Reworking a 73-residue minibinder against a bacterial HIRAN domain

The target is a HIRAN domain-containing protein from Bacillales; the sequence used may be one domain of it.

Target sequence: MTLFYYIASDKKLPTGSFGKKKTIMKLKDALELHPPQANSLPATIELTHLYEQNTEVYETEEDAAGLYISGPLTNQDTSRHFRHPFVYQVDHDGGSFSISKRNQEIRPQSYLLGKKCLTELFTYLNRILESGEDAELFACWAHGIERFEEPRNSKLDLVLDLNIFELGDEFEWQERQYIVVKK

Starting binder sequence: MNSEKKRDAYILILIFQAVLKQSGDEELKRRIKKIIKEYFKDGGDVKEFKEKLKKEIERPNPDLAEELEKILN

Predicted structure:
Amino acid sequence: MTLFYYIASDKKLPTGSFGKKKTIMKLKDALELHPPQANSLPATIELTHLYEQNTEVYETEEDAAGLYISGPLTNQDTSRHFRHPFVYQVDHDGGSFSISKRNQEIRPQSYLLGKKCLTELFTYLNRILESGEDAELFACWAHGIERFEEPRNSKLDLVLDLNIFELGDEFEWQERQYIVVKK
Amino acid sequence: MNSEKKRDAYILILIFQAVLKQSGDEELKRRIKKIIKEYFKDGGDVKEFKEKLKKEIERPNPDLAEELEKILN
Repeated sequence: MTLFYYIASDKKLPTGSFGKKKTIMKLKDALELHPPQANSLPATIELTHLYEQNTEVYETEEDAAGLYISGPLTNQDTSRHFRHPFVYQVDHDGGSFSISKRNQEIRPQSYLLGKKCLTELFTYLNRILESGEDAELFACWAHGIERFEEPRNSKLDLVLDLNIFELGDEFEWQERQYIVVKK
Repeated sequence: MNSEKKRDAYILILIFQAVLKQSGDEELKRRIKKIIKEYFKDGGDVKEFKEKLKKEIERPNPDLAEELEKILN
């Protein structure tokens, strides 16, 4: 059972990975920064023919955190939850869609990762929306193979105006929460 | 997952990114990363790990399949 996050739009959206800050270097150089431990599984692999190949290195854990957006969904009825026809799945990589002041103090790395993912989410939304447009956000658990079985919890409904919204240090995209993000 | 396992998983990801760079297939890279993380998270079975990796390379990616065979054995 997994919590899934979605964006719905009246236009097609860019998909793939967003927000990661990577450094490209040769595998030889990357392994000098991160040497395999003796008797570990990585140490058993013959690598000399790969040393000159490029690999992706991240300076910090939050540099490796971001978004992955896939879709649009094609074989599901989304009309009970969304007004817009193009629905995409959004995954957070390396973090979460939740930050709190409490976690800033007691779990600062988790806070930084959550803030990175939320910042990239709202950067993405601001980039794809033109003035007068909106997008719809929804999150829910998947039960077996079916999606969208859980209804919106109207007590959690939220409208965010990107022209005035600031992410601060307290935000959570909650289960069964429907959010309209407008510009 | 303890820090030693997180480090080993990261190093394997660096290695497989070097193998996969020729393909340019971002979705395949993402799937391979998940397989690596699951292996270290679950106290992994090497046989199951190799089977999952082979399943990903059985598709028509002959250059990738050749490279993966070199490094898996």

Every structure and every verdict below is a structure prediction model's opinion of the interface; none of it was measured in a laboratory.

The first design carried three edits to the starting binder: E4P near the beginning of helix 1, A18I further along that helix, and K21R in the loop that follows it. Together they were expected to reduce affinity, so the starting binder remained the current lead. The new side chains did find partners. P4 packed against the target's Q37, I18 kept A18's contact with target L27 and added Q53 and T55, and R21 hydrogen-bonded to Q53 and to the backbone of N54. Elsewhere, though, binder L14 lost its packing on target H34, V19 lost L50, and R30 lost its salt bridge with D93. One inference is that these losses outweighed the gains, perhaps because the larger I18 was harder to accommodate. The three edits cannot be separated.

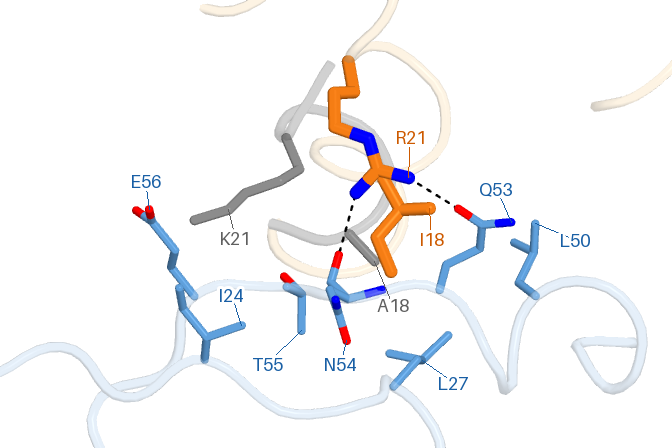
Close-up of A18I and K21R, with the old side chains in gray, the new ones in orange and the target's residues, including L27, Q53, N54 and T55, in blue. Throughout, dashed lines are the polar contacts of just the one model drawn; some don't hold up in repeat predictions, and the text doesn't count them.

Next came D8F and L14I, both on helix 1. This design underperformed the current lead in silico by a wide margin and was set aside. In the lead, D8 sat against target P42, while L14 packed on H34 and its backbone hydrogen-bonded to T55. With both edits in place the model could not settle on a way of docking the binder, so there are no new contacts to read. Swapping a charged side chain for a large greasy one at position 8 may have contributed, but L14I changed at the same time.

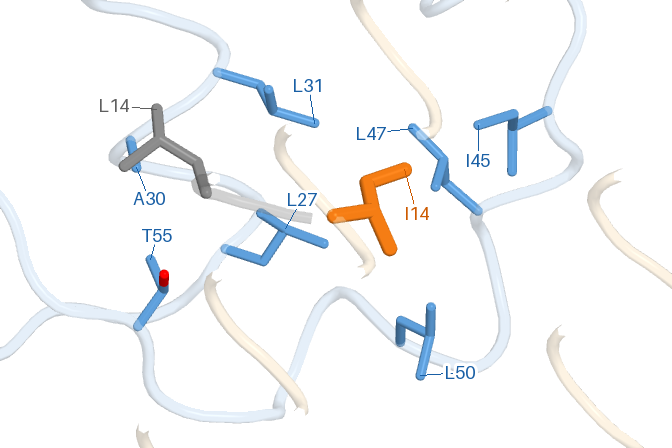
Close-up of L14I, laid onto the earlier design's pose, near target residues L27, A30, L31 and T55.

The third design combined K6L at the start of helix 1 with E67Y and I71V on helix 4. It was expected to be a much weaker binder, and the lead stood. K6 had formed a salt bridge with the target's E61, E67 a hydrogen bond with H49, and I71 a packing contact with I45. Leucine has no charge with which to answer E61, which is a plausible part of the problem. Again the predicted placement was too uncertain to show which edit mattered most.

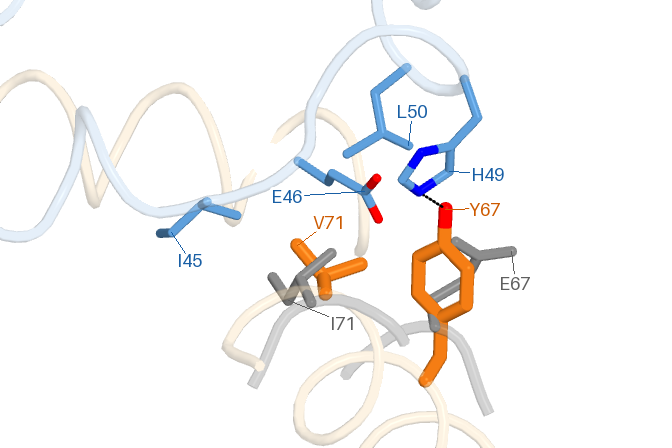
Close-up of I71V and E67Y near target residues I45, H49 and L50.

A single edit followed: I15V, in the middle of helix 1. The change was expected to reduce affinity, and I15 was kept. Both side chains packed on the target's L47, but valine is one carbon smaller and probably fills the space less well. Binder L14 also lost its contact with target H34, while E27 gained a hydrogen bond to Y68 that did not rescue the design. Because nothing else was edited, the predicted penalty belongs to this substitution.

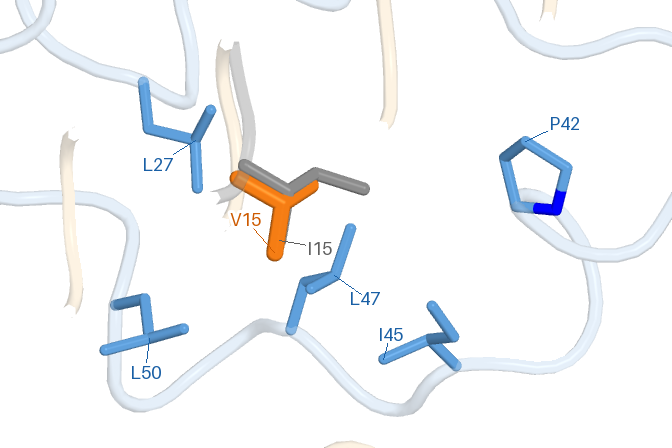
Close-up of I15V near target residues I45, L47 and L50.

Another single edit, Q17G, removed a whole side chain from helix 1. This design outperformed the current lead in silico and became the new lead. That is surprising on paper: Q17 had hydrogen-bonded to target T55 and to the backbone of E56, and G17 made only slight contact with N54 and T55. In partial compensation, I71 on helix 4 now packed on H49, and its neighbor L72 on I45. Those gains are modest, and the contacts do not fully explain the improvement. The useful lesson is that a visible hydrogen bond is not always worth its place in the prediction.

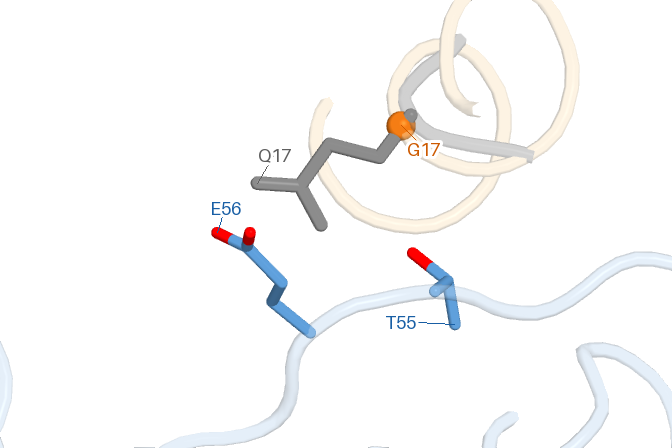
Close-up of Q17G beside target residues T55 and E56.

Working from the Q17G lead, the next design introduced L14Q and A18L on helix 1 and E27M on helix 2. It was expected to be a far weaker binder, and none of the three edits was carried forward. In the lead, L14 packed on target H34 and V57, A18 lay against L27, and E27 hydrogen-bonded to Y68. The edits put a polar side chain where a greasy one had been, enlarged a small one, and replaced an acid with a side chain that cannot make the same hydrogen bond. Any of these could plausibly hurt, but with no dependable predicted pose, the blame cannot be divided.

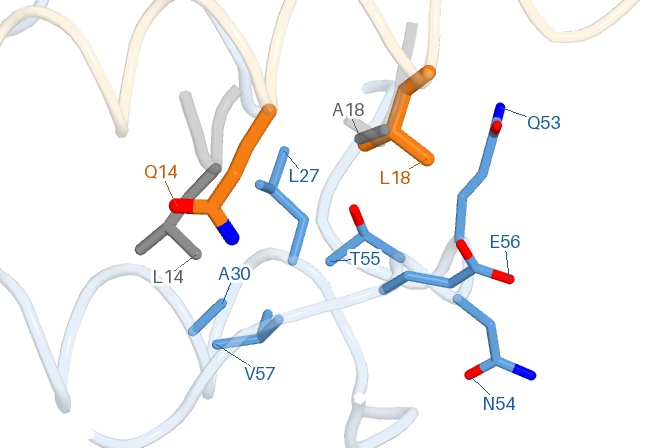
Close-up of A18L and L14Q near target residues L27, A30, T55 and V57.

Three more edits were then made together: E4S on helix 1, and E27D and R30H on helix 2. The combination was expected to enhance affinity, and it became the current lead. S4, like E4 before it, only grazed target Q37. D27 kept the side-chain hydrogen bond to target Y68 and added one from its own backbone. R30 had formed salt bridges with D91 and D93; H30 instead packed on Y68 and D91 and hydrogen-bonded to D91. Meanwhile binder K33 formed a salt bridge with D93, and K34 one with D91. It may be that these lysines took over the charge pairing that arginine had supplied, though the gain belongs to the three edits as a group.

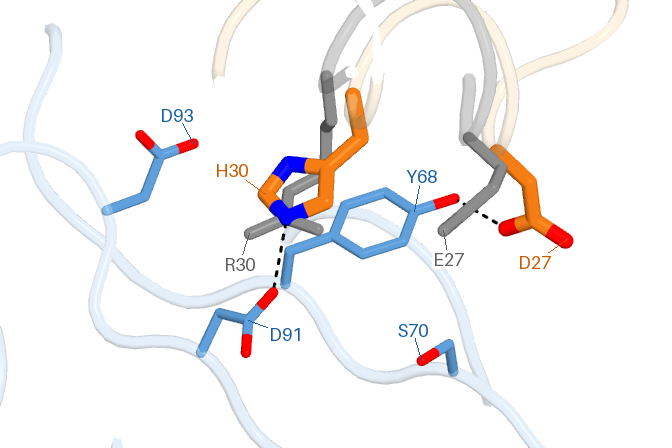
Close-up of R30H and E27D near target residues Y68, D91 and D93.

Position 14 was then tested alone, with L14F. This design underperformed the current lead in silico, and leucine stayed. The result is instructive because F14 lost none of the contacts L14 had made: it still packed on target H34 and V57, its backbone still hydrogen-bonded to T55, and it added A30. Y10 even gained packing on Y58. The contact list therefore does not account for the drop. Phenylalanine is bulkier and flatter than leucine, and it may simply suit the space less well.

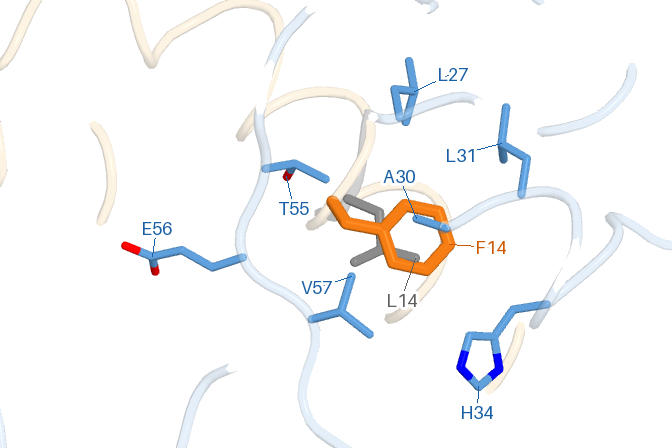
Close-up of L14F near target residues A30, H34, T55 and V57.

The following design edited helix 1 twice, with D8E and I11V, and helix 2 once, with E26W. It was expected to be a weaker binder than the lead, which was retained. Many new contacts appeared. E8 packed on target S40 and P42 and hydrogen-bonded to the backbone of L41, W26 packed on S17 and Y68, and V11 held on to H34, P36 and P42. On the other side of the ledger, K34 lost its salt bridge with target D91, while I15 and L72 both lost their packing on I45. The lost charge pair may have mattered, but three simultaneous edits leave that open.

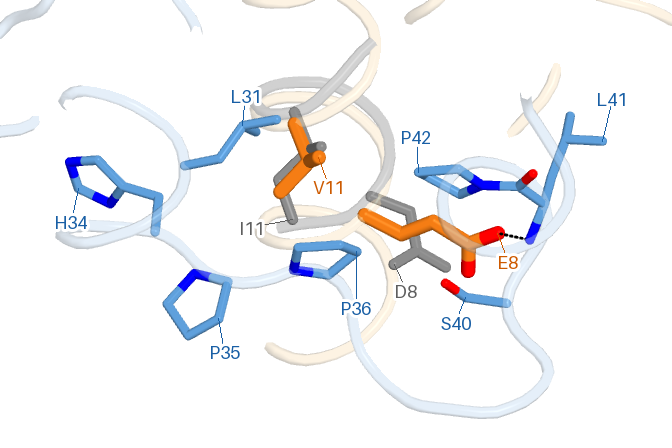
Close-up of I11V and D8E near target residues H34, P36, L41 and P42.

On helix 4, E67K reversed a charge. The design was predicted to bind about as well as the lead, which was left unchanged. E67 had hydrogen-bonded to the target's H49, and K67 reached nothing steadily. Elsewhere K21, in the loop after helix 1, gained a salt bridge with E56, which may have offset the loss. On this evidence the hydrogen bond to H49 contributes little that cannot be replaced.

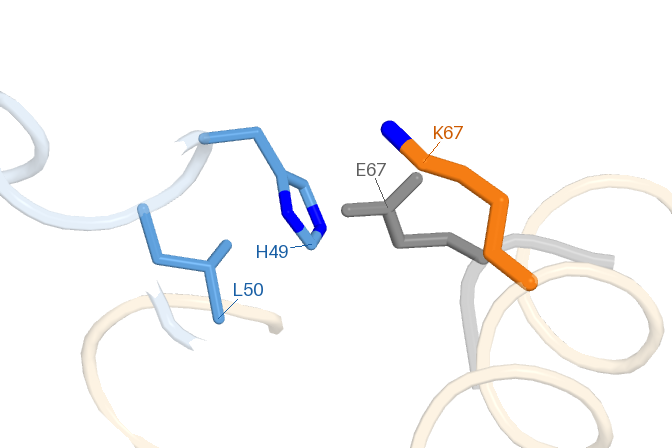
Close-up of E67K near target residues H49 and L50.

Position 67 changed again in a design with L12F and V19H on helix 1 and E67Y on helix 4. It was expected to reduce affinity severely, so it was not adopted. The edited residues themselves looked well occupied: F12 packed on target L41, P42 and I45, H19 stayed on L50, and Y67 both hydrogen-bonded to H49 and packed on H49 and L50. The losses came from unedited neighbors, as L14 let go of target H34 and both I15 and L72 let go of I45. A reasonable inference is that the bulkier aromatic side chains disturbed the packing around them. Which edit was responsible cannot be told.

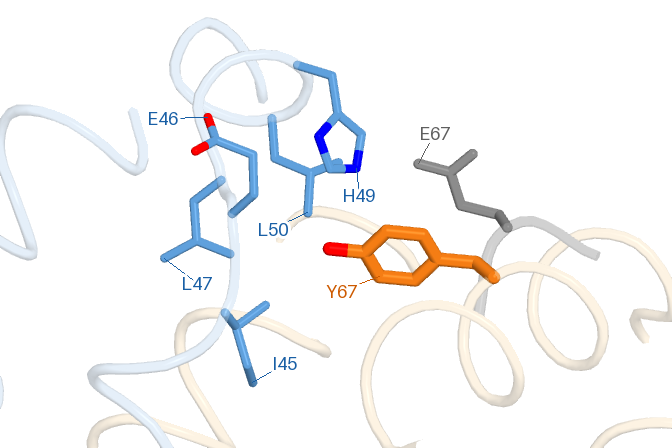
Close-up of E67Y near target residues I45, H49 and L50.

Another group of three comprised D8Q and L14F on helix 1 and I71L on helix 4. This design, too, fell far below the current lead in silico and was dropped. In the lead, D8 sat against target P42, L14 against H34 and V57, and I71 against I45. L14F alone had already been predicted to cost some affinity, yet the fall here was larger and the binding pose was no longer predicted with confidence. The other two edits, or their combination with F14, presumably added to the damage.

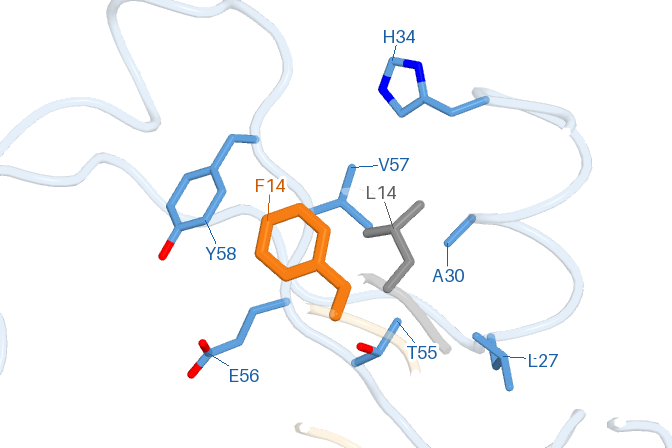
Close-up of L14F, here made together with D8Q and I71L, near target residues A30, H34, T55 and V57.

The next pair was Q22P, in the loop between helices 1 and 2, and L68V on helix 4. Together they were expected to enhance affinity, and the design became the current lead. Q22 had touched nothing steadily, whereas P22 packed on target I24, N54, T55 and E56. Position 68 made no steady contact before or after. In addition, R7 now packed on Q37 and the backbone of A18 hydrogen-bonded to T55, at the price of L72's contact with I45. The contacts point toward proline, a compact and rigid residue that is often at home in loops, but L68V was never tested separately.

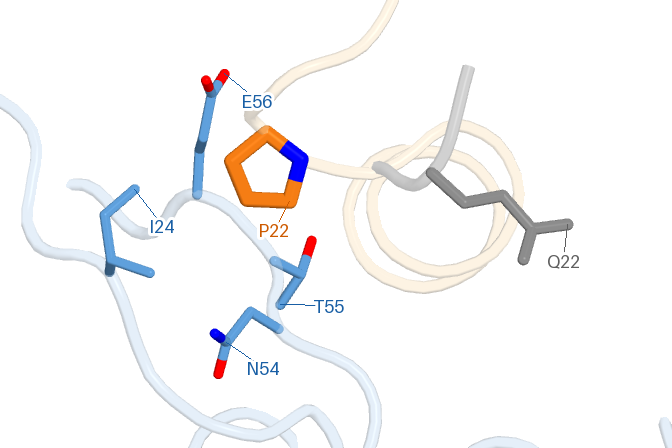
Close-up of Q22P, with the old binder laid onto the new pose, near target residues I24, N54, T55 and E56.

From this lead, L14G on helix 1, K34I on helix 2 and F49V on helix 3 were introduced together. The result was expected to be a far weaker binder, and the lead was unchanged. L14 had packed on target H34 and V57, K34 had paired with D91, and F49 had packed on L41. The edits thus removed one greasy side chain, one charge and one aromatic ring. Losing all three anchors at once plausibly explains why the model no longer found a dependable pose, without showing how much each was worth.

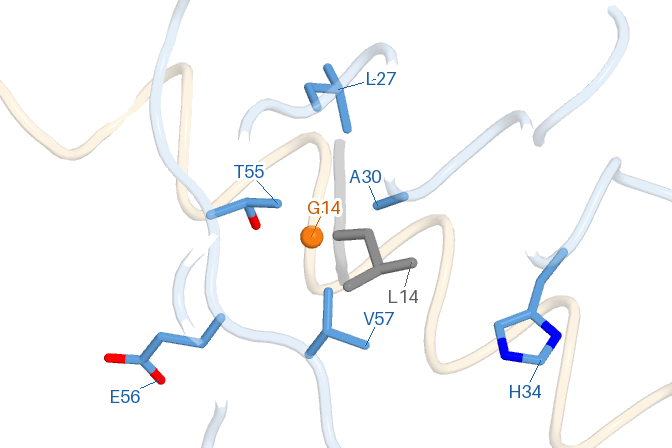
Close-up of L14G near target residues L27, A30, H34 and V57.

K29R, a single edit on helix 2, exchanged one positive side chain for another. No real change in affinity was expected, and K29 was kept. Both residues formed a salt bridge with the target's E56, which fits the even result. Around them, L72 regained I45 and E26 no longer crowded the like-charged E56, while R7 lost Q37 and L12 lost L41. These shifts appear to have balanced out.

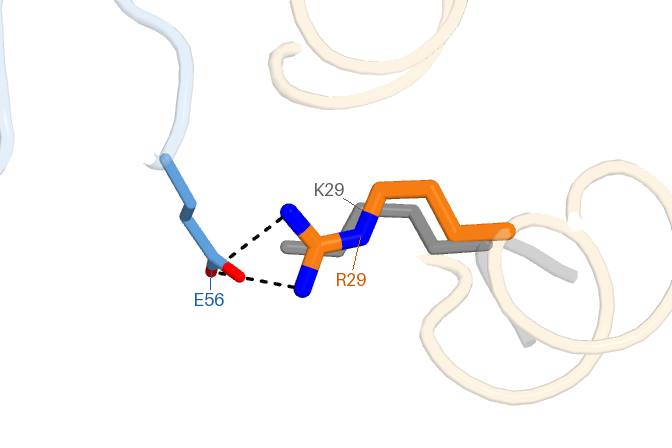
Close-up of K29R beside target residue E56.

L64M, on helix 4, was also tried alone. The design performed on a par with the lead in silico, which stayed in place. Neither L64 nor M64 had any steady contact with the target, so a neutral outcome is unsurprising: a similar-sized greasy side chain replaced another away from the interface.

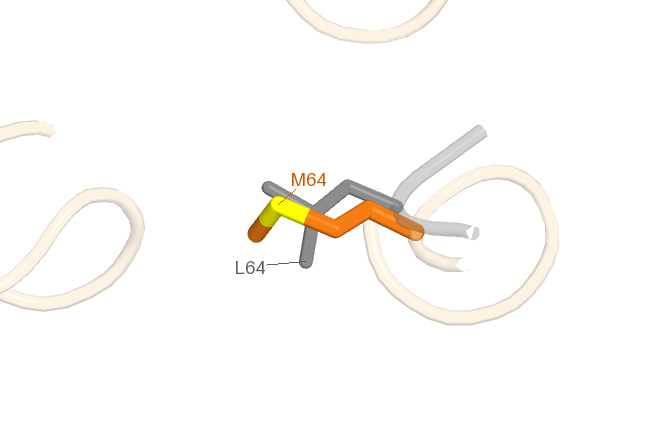
Close-up of L64M, with no target residue close enough to be drawn.

Last came R7H on helix 1, K21N in the loop and I71V on helix 4. The design was predicted to be neither stronger nor weaker than the lead, which was not replaced. H7 kept both the packing on target Q37 and the hydrogen bond to the backbone of P35, and added packing on H34. N21 packed on N54, and V71 stayed on I45. S4 gained a hydrogen bond to Q37, but L12 lost L41, A18 lost its backbone hydrogen bond to T55, and P22 lost I24. Gains and losses seem roughly matched.

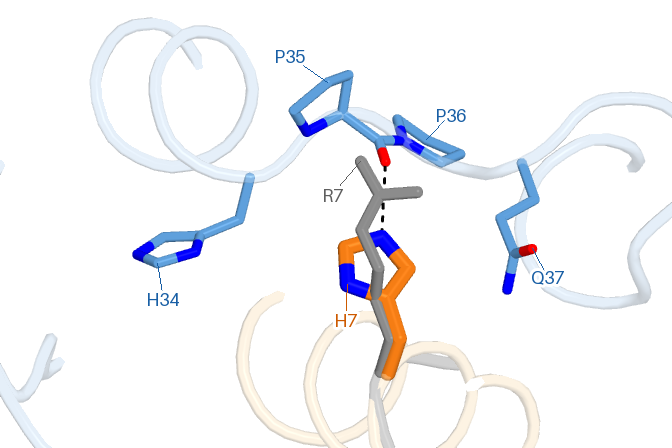
Close-up of R7H near target residues H34, P35 and Q37.

The best design overall was therefore the one that added Q22P and L68V to the earlier Q17G, E4S, E27D and R30H. It is predicted to be far better than the starting binder.

Final binder sequence: MNSSKKRDAYILILIFGAVLKPSGDEDLKHRIKKIIKEYFKDGGDVKEFKEKLKKEIERPNPDLAEEVEKILN

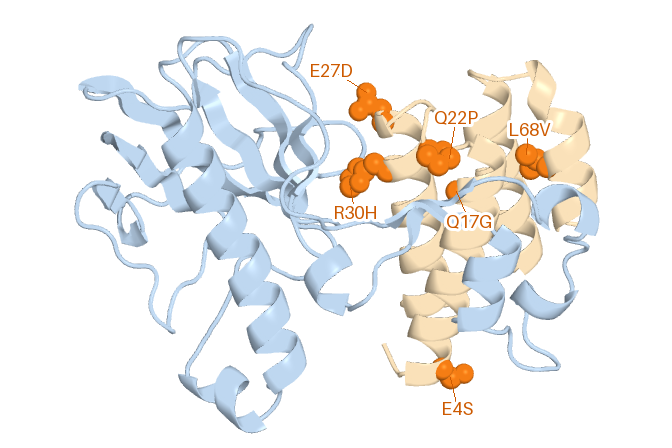
The whole final complex, with the target in pale blue, the binder in pale orange, and the side chains that differ from the start shown as orange spheres.

What do the predictions favor against this target? First, a greasy face on helix 1. I11, L12, L14, I15 and V19 meet target residues that include H34, P36, L41, P42, L47, L50 and V57. Shape matters here as well as greasiness: I15V and L14F were each predicted to hurt on their own, and isoleucine, glutamine and glycine at position 14 all appeared in much weaker combinations. A18 is best left small, since isoleucine and leucine there featured only in losing groups. D8 is best left alone for a similar reason, although no edit there was tested by itself.

Second, the stretch near target T55 favors compact residues. G17 beat glutamine in a clean comparison, and P22 is a promising loop contact, with the caveat that it arrived alongside L68V.

Third, the target's acidic residues call for positive or hydrogen-bonding partners. K6 pairs with E61, K29 with E56, K34 with D91, and K33 and K37 with D93, while H30 hydrogen-bonds to D91. Arginine served as well as lysine at position 29. D27 suits Y68, to which it hydrogen-bonds.

Finally, F40, V46 and F49 add greasy cover over target L41, and I71 covers I45. Some positions look forgiving: 64 and 67 each accepted a single edit without predicted cost, and R7H and I71V were tolerated together. Tyrosine at 67, however, appeared only in much weaker groups. The things to avoid are resizing the core of helix 1, giving up positive charges that face the target's acids, and judging an edit by its number of new contacts, since several designs gained contacts and were still predicted to bind less well.